Nanobody substitutions against an Rrf2 family regulator

The binder covers a largely helical, hydrophobic surface, edged with charged residues, and the N-terminal loop of its target, an Rrf2 family transcriptional regulator from Pseudobdellovibrionaceae. All structures and binding effects described here are computed, not measured.

Target sequence: MNKLNKKVEYALMALKHFSEGDDTTVSAKDIAEATHSPAEVTARVLQTLSSHGILKAEYGLHGGYRLAKDLSKVSVYELMNIVDGSTDLAKCLSDKECDLLKNCTIVTPVENLNKKVQDFYKSISIEEVFNV

Starting nanobody: QVQLVETGGGLVQPGGSLRLSCAASGFTSGLSLMGWARQVPGKGLEWVSYIGSKGHADYQDSVKGRFTISRDNAKSTVYLQMNSLKPEDTAVYYCATLEVDLFEGWERLSWGQGTQVTVSS

This is the structural model for those sequences.
Amino acid sequence: MNKLNKKVEYALMALKHFSEGDDTTVSAKDIAEATHSPAEVTARVLQTLSSHGILKAEYGLHGGYRLAKDLSKVSVYELMNIVDGSTDLAKCLSDKECDLLKNCTIVTPVENLNKKVQDFYKSISIEEVFNV
Amino acid sequence: QVQLVETGGGLVQPGGSLRLSCAASGFTSGLSLMGWARQVPGKGLEWVSYIGSKGHADYQDSVKGRFTISRDNAKSTVYLQMNSLKPEDTAVYYCATLEVDLFEGWERLSWGQGTQVTVSS
């Protein structure tokens, strides 16, 4: 079992919270509390999502964030790139699972598997993740 | 713990057919990729075909048109129908699964024990 980047998990929990609301502005503090997530990491994740147009920042007395994009138009792959900066799953697979198979000495099978995993994530929208 | 049980390998003449099956137990996520890789004698491991939980399939070029992958999500089982078999298809075929839970933040790659397919006169 390989752990995914926690920023992806925090982003998904935050986006799920926004998707369940009625197009309301929510502060970073309230998101972090609702999702039981670290305040500093949550704030950075929300800023990143806003800078990529997934959220819109709202300033002033009731400042915070709201959804700015249709989540059916955002793929899992796209989200991972936005918050992680790297989606190379093949490193984890080649470092551990190939050793267990003994004859994984050729890099090409691992690269092909990684490409298929990336294609799989590209085919799944954030909206679909919430409805699984 | 995911467990993979492969069946359907064997000896077959060129031009023949085999159907591989792989039953998975212990799946806990609705997001998965299931498929087959093979180890050709004297070579490393190469992918053959994969199918996503929504049924999108992909194939290595050398098997397109001859092999068909399918899955039964209710049985957590993936199948590989291999037609027009060639001596070059001789290999140990391994079932592989990638299970993903994005909210719990993990992915899990699992492999079967392998089943021998031999294509020979």
């Amino acid at each position: 079992m390989n752990k995914l980047n926690k920023k992806v998990e925090y982003a998904l929990m935050a986006l799920k919270h926004f998707s369940e609301g009625d197009d309301t502005t929510v502060s970073a503090k309230d998101i972090a509390e609702a999702t039981h997530s670290p305040a500093e990491v949550t704030a950075r994740v929300l800023q990143t999502l806003s800078s990529h147009g997934i959220l819109k920042a709202e300033y002033g007395l009731h400042g915070g964030y709201r959804l700015a994009k249709d989540l059916s138009k955002v793929s899992v792959y796209e989200l991972m790139n936005i918050v992680d900066g790297s989606t190379d799953l093949a490193k984890c697979l080649s470092d551990k699972e190939c050793d267990l198979l003994k004859n994984c000495t050729i890099v090409t099978p691992v690269e092909n598997l990684n490409k298929k995993v990336q294609d799989f994530y590209k085919s799944i929208s954030i909206e679909e993740v919430f409805n699984v | 713990q995911v467990q993979l049980v492969e069946t359907g390998g064997g000896l077959v003449q060129p031009g023949g057919s085999l159907r591989l099956s792989c039953a998975a137990s212990g799946f806990t996520s609705g997001l998965s990729l299931m498929g087959w890789a093979r180890q050709v004698p004297g070579k490393g491991l190469e992918w053959v075909s994969y199918i996503g939980s929504k049924g999108h399939a992909d194939y290595q070029d050398s098997v397109k048109g001859r092999f068909t992958i399918s899955r039964d999500n209710a049985k957590s089982t993936v199948y590989l129908q291999m037609n027009s078999l060639k001596p070059e298809d001789t290999a140990v075929y391994y079932c592989a699964t990638l299970e993903v839970d994005l909210f719990e933040g993990w992915e899990r790659l699992s492999w079967g024990q392998g089943t021998q397919v031999t294509v020979s006169s």

Numbering is sequential along each chain, with no antibody scheme applied. Each step alters the current lead, the best design so far, and is compared with it. Substitutions are always in the binder.

Step 1. D58T, in CDR2, is predicted to be damaging. Asp58 forms a salt bridge with target Lys116 while lying near the like-charged Asp119. The threonine variant cannot be placed reliably, so its contacts are unknown; losing the attraction may cost more than relieving the repulsion saves. Asp58 stays.

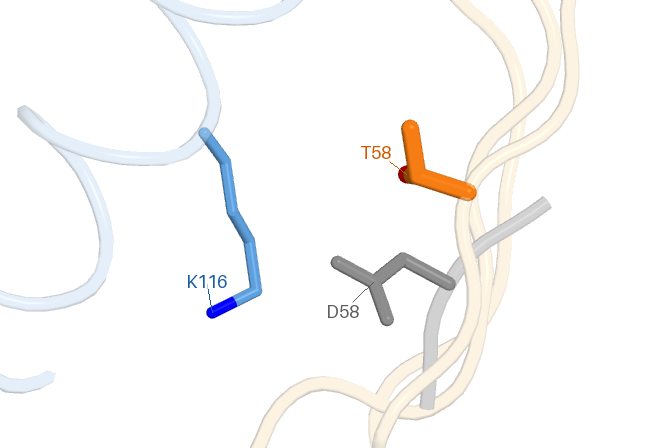
D58T beside target Lys116, with the old side chain gray, the new one orange and target residues blue, as in all close-ups. The close-ups each come from a single predicted structure, whose polar contacts are dashed; the text counts only contacts that most of the models share.

Step 2. L33S, in CDR1, is predicted to be severely damaging. Leu33 rests against target Val117 and Phe120, and the serine variant has no dependable binding geometry. A small polar side chain probably leaves this hydrophobic patch poorly covered. Leucine is retained.

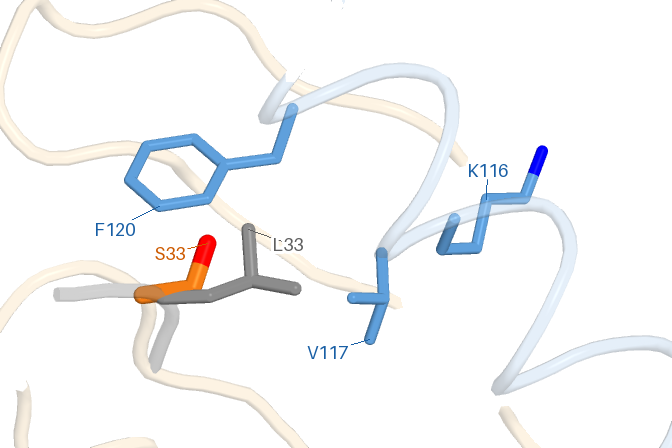
L33S, overlaid on the earlier pose, with target Lys116, Val117 and Phe120.

Step 3. For L109F, in CDR3, the prediction is advantageous. Leu109 touches target Leu113; phenylalanine keeps that contact and reaches Cys92 too. The larger ring plausibly fills more of this nonpolar area, and the variant becomes the current lead.

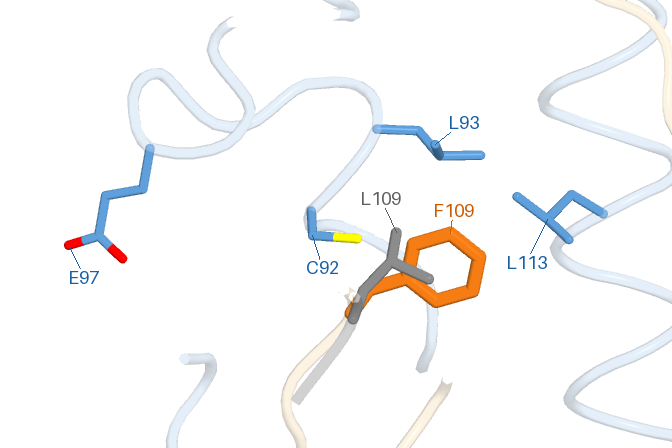
L109F with target Cys92, Leu93, Glu97 and Leu113.

Step 4. W106V, in CDR3, is predicted to be very damaging. Trp106 lies against target Met1, and with valine the modelled complex becomes uncertain. A short, branched side chain may be a poor replacement for the broad indole face. Tryptophan remains.

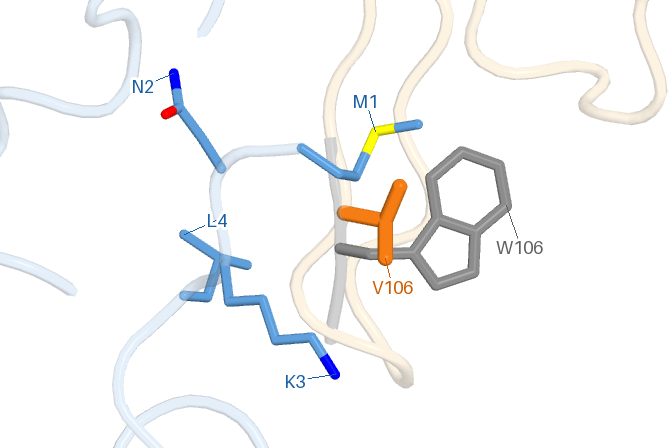
W106V with target Met1, Asn2, Lys3 and Leu4.

Step 5. Together, G105S and E107Q in CDR3 are predicted to be advantageous. Both positions keep their backbone hydrogen bonds, 105 to target Leu4 and 107 to Asn2. Ser105 adds packing against Leu4 and Lys6 and a hydrogen bond to Glu9. Gln107 preserves glutamate's Leu4 contact and Tyr121 hydrogen bond, but gives up its other interactions with Asn2. Either substitution could supply the gain, and both enter the current lead.

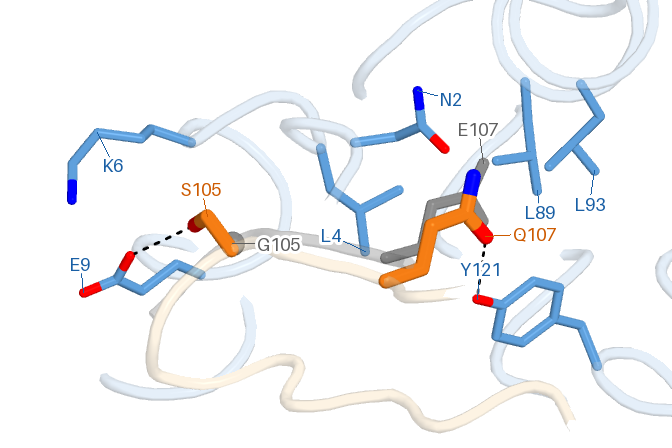
G105S and E107Q with target Asn2, Leu4, Lys6, Glu9 and Tyr121.

Step 6. Combining E104R with Q107E in CDR3 is predicted to be damaging. Position 104 only grazes target Glu9 with either charge. The restored Glu107 keeps its Asn2 backbone bond and Leu4 contact and meets Leu89, but here lacks the hydrogen bond to Tyr121. A charge among nonpolar neighbours may be costly, though the two effects are not separated. Neither is kept.

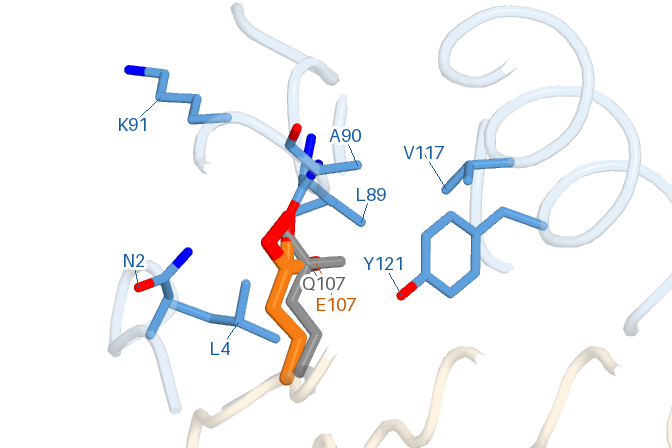
Q107E with target Asn2, Leu4, Leu89 and Tyr121.

Step 7. L31V in CDR1 with L102F in CDR3 gives a damaging prediction. Val31 still meets target Val132 but trades Ile124 for Phe120. Phe102 adds Leu4, Met80 and Tyr121 to leucine's partners, Leu12, Val76 and Val129. Wider contact evidently need not mean better fit, and these contacts do not explain the decline. Both leucines stay.

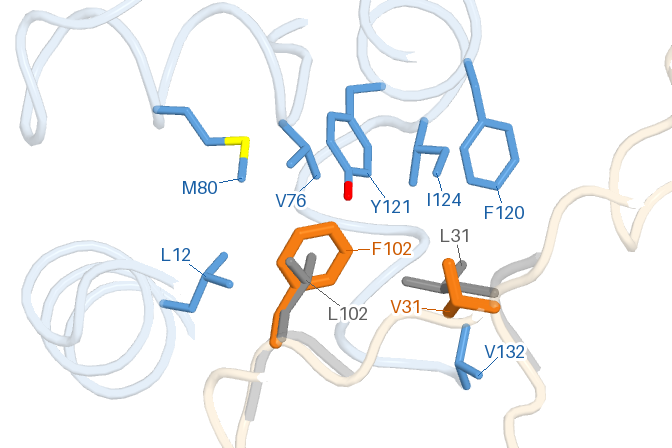
L31V and L102F with target Leu12, Val76, Met80, Phe120, Tyr121, Ile124 and Val132.

Step 8. S105A is predicted to be tolerated, with essentially no change. Alanine loses the hydrogen bond to target Glu9 but keeps the Leu4 backbone bond and the packing against Leu4 and Lys6. The hydroxyl therefore seems dispensable. The current lead retains serine.

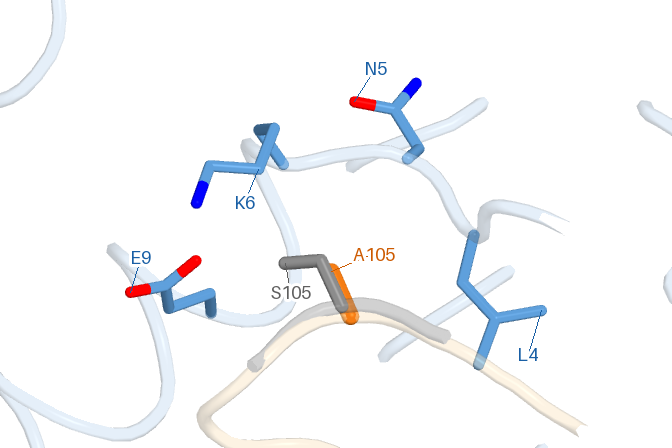
S105A with target Leu4, Asn5, Lys6 and Glu9.

Step 9. Pairing L31W with L102F is predicted to be tolerated, with no net effect. Trp31 extends beyond target Ile124 and Val132 to Glu128 and Val129, while Phe102 adds Tyr121 and Ile124 to leucine's contacts. Binder Val100 and Gln107 also settle against target Phe120 and Asn2, respectively. Comparison with step 7 suggests that tryptophan suits position 31 better than valine when Phe102 is present. The current lead is unchanged.

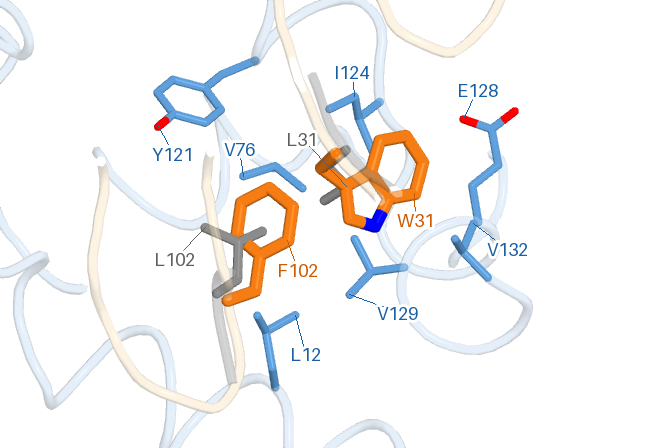
L31W and L102F with target Leu12, Val76, Tyr121, Ile124, Glu128, Val129 and Val132.

Step 10. Y50N in CDR2 and L98P in CDR3 are jointly predicted to be highly damaging. Tyr50 lies along target Lys116, and Leu98 covers Val117 and Phe120; the variant yields no trustworthy arrangement. Asparagine removes an aromatic surface and proline constrains the backbone, so either could be responsible. Both are discarded.

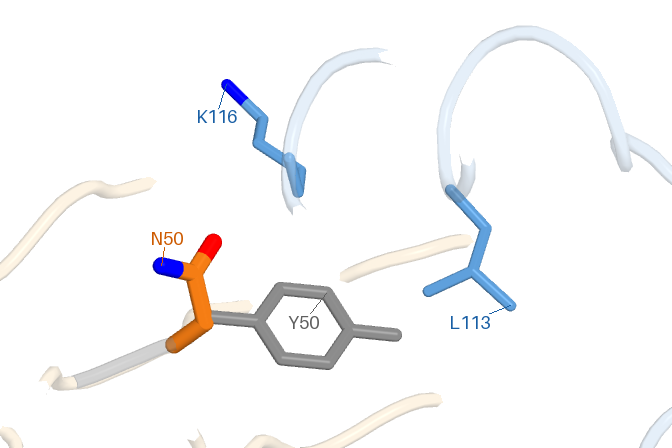
Y50N, overlaid on the earlier pose, with target Leu113 and Lys116.

Step 11. L31F with F103I in CDR3 is predicted to be strongly damaging. Phe31 keeps target Ile124 and Val132 and adds Val129. Phe103 sits among target Leu12, Met13, Lys16, Val129 and Phe130, whereas isoleucine merely brushes Glu9 and Val129. Binder Leu102 also loses target Leu12. The vacated pocket is the likelier cause, and the pair is dropped.

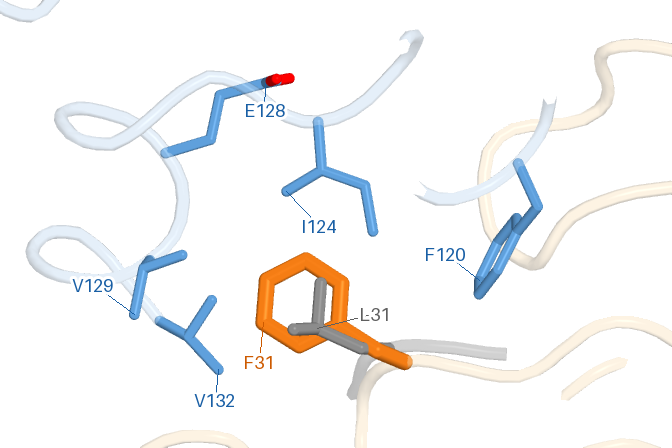
L31F with target Phe120, Ile124, Glu128, Val129 and Val132.

Step 12. L33A is predicted to be severely damaging. In the current lead Leu33 contacts target Phe120, and the alanine variant cannot be positioned with confidence. Since alanine is nonpolar yet fares badly like serine, side-chain size probably matters here. Leu33 stays.

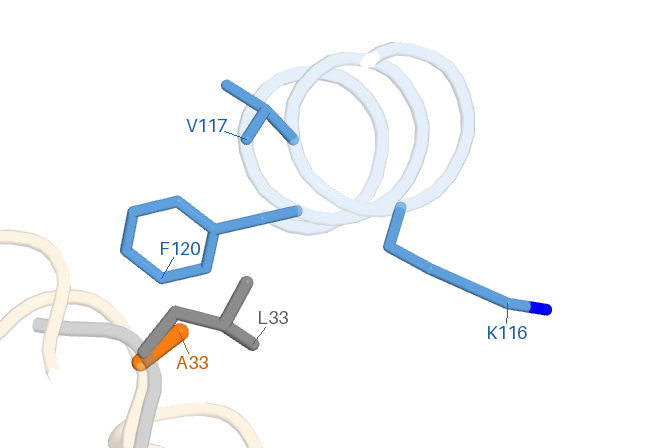
L33A, overlaid on the earlier pose, with target Lys116, Val117 and Phe120.

Step 13. On its own, F103I is predicted to be highly damaging. Isoleucine leaves phenylalanine's pocket and only skims target Glu9. New contacts from binder Leu45 to target Pro109 and binder Trp111 to target Leu113 do not compensate. This substitution could account for step 11 by itself, probably because a shorter, branched side chain cannot fill the ring's space. Phe103 is retained.

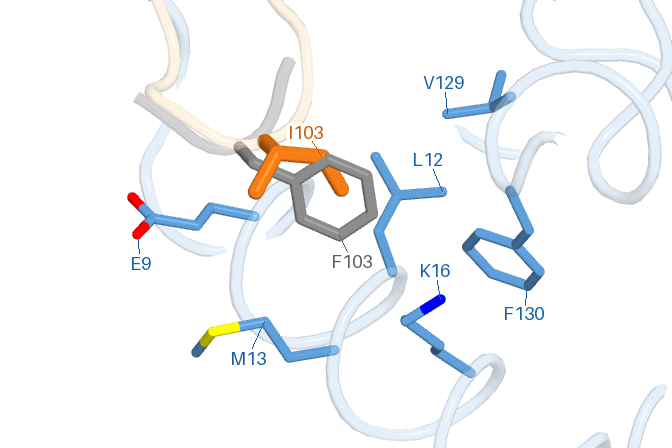
F103I with target Glu9, Leu12, Met13, Lys16, Val129 and Phe130.

Step 14. The prediction for D58M with V100Y in CDR3 is very damaging. Asp58 now has only marginal contact with target Lys116, while Val100 sits against Tyr121. No reliable complex emerges for the variant. Tyrosine may crowd its site, or aspartate may matter despite its slight contact. Neither substitution is adopted.

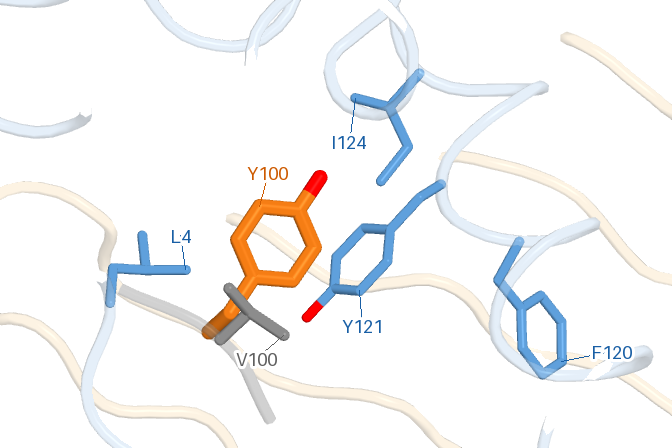
V100Y with target Leu4, Phe120, Tyr121 and Ile124.

Step 15. S32N in CDR1 together with E104R is predicted to be advantageous. Before and after, position 32 only grazes target Phe120 and position 104 only grazes Glu9. Elsewhere, binder Leu31 gains contact with target Phe120, and binder Tyr50 forms a hydrogen bond to target Asp119. The benefit may be indirect, and since E104R also appeared in the damaging step 6, it cannot be credited alone. Both join the current lead.

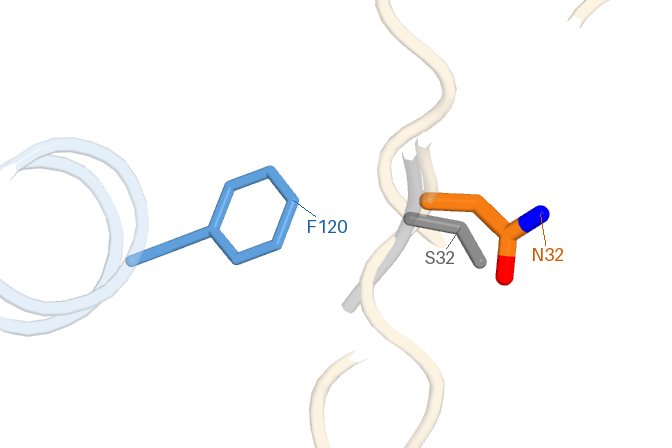
S32N beside target Phe120.

Step 16. L98I with W106M is predicted to be strongly damaging. Leu98 presses against target Val117 and Phe120, but isoleucine makes only glancing contact with Leu113 and Val117. Met106 still meets target Met1, as tryptophan does, while binder Tyr50 loses its bond to target Asp119. Branching nearer the backbone may spoil the fit at 98, though losing the indole could also contribute. Neither is carried forward.

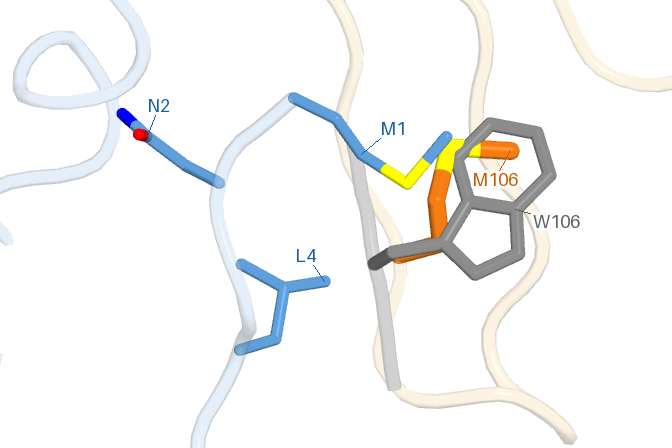
W106M with target Met1, Asn2 and Leu4.

The best design overall comes from step 15 and carries S32N, E104R, G105S, E107Q and L109F. It is predicted to be far better than the starting nanobody, with a confidently modelled interface.

Final sequence: QVQLVETGGGLVQPGGSLRLSCAASGFTSGLNLMGWARQVPGKGLEWVSYIGSKGHADYQDSVKGRFTISRDNAKSTVYLQMNSLKPEDTAVYYCATLEVDLFRSWQRFSWGQGTQVTVSS

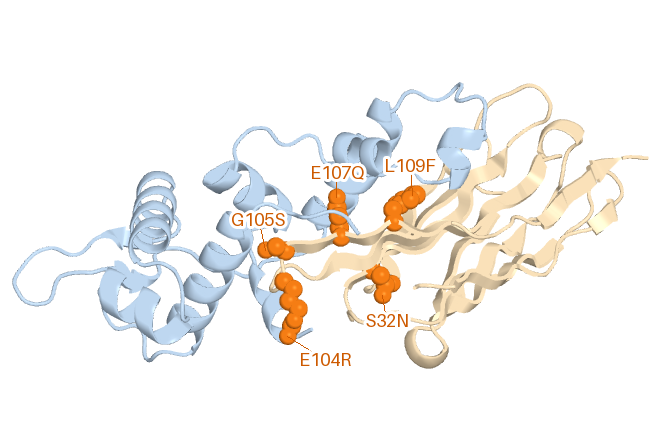
The final complex, with the target pale blue, the binder pale orange and side chains that differ from the start as orange spheres.

Against this target, the predictions favor well-fitted hydrophobic side chains: phenylalanine at binder position 103 in the pocket around target Leu12, Met13 and Phe130, leucine at 33 against Phe120, and phenylalanine at 109 beside Leu113. Binder Leu98, Val100 and Leu102 cover adjoining nonpolar surface and Tyr50 meets target Lys116, although these were changed only in pairs. Extra bulk at 31 and 102 brings no predicted gain.

Along the target's N-terminal loop, the predictions favor backbone hydrogen bonds from binder positions 105 and 107, with serine or alanine at 105, tryptophan at 106 and probably glutamine at 107. They also support keeping Asp58 and adopting Asn32 and Arg104 together. The clearest things to avoid are small residues at 33, isoleucine at 103 and valine at 106, with threonine at 58 a lesser predicted liability.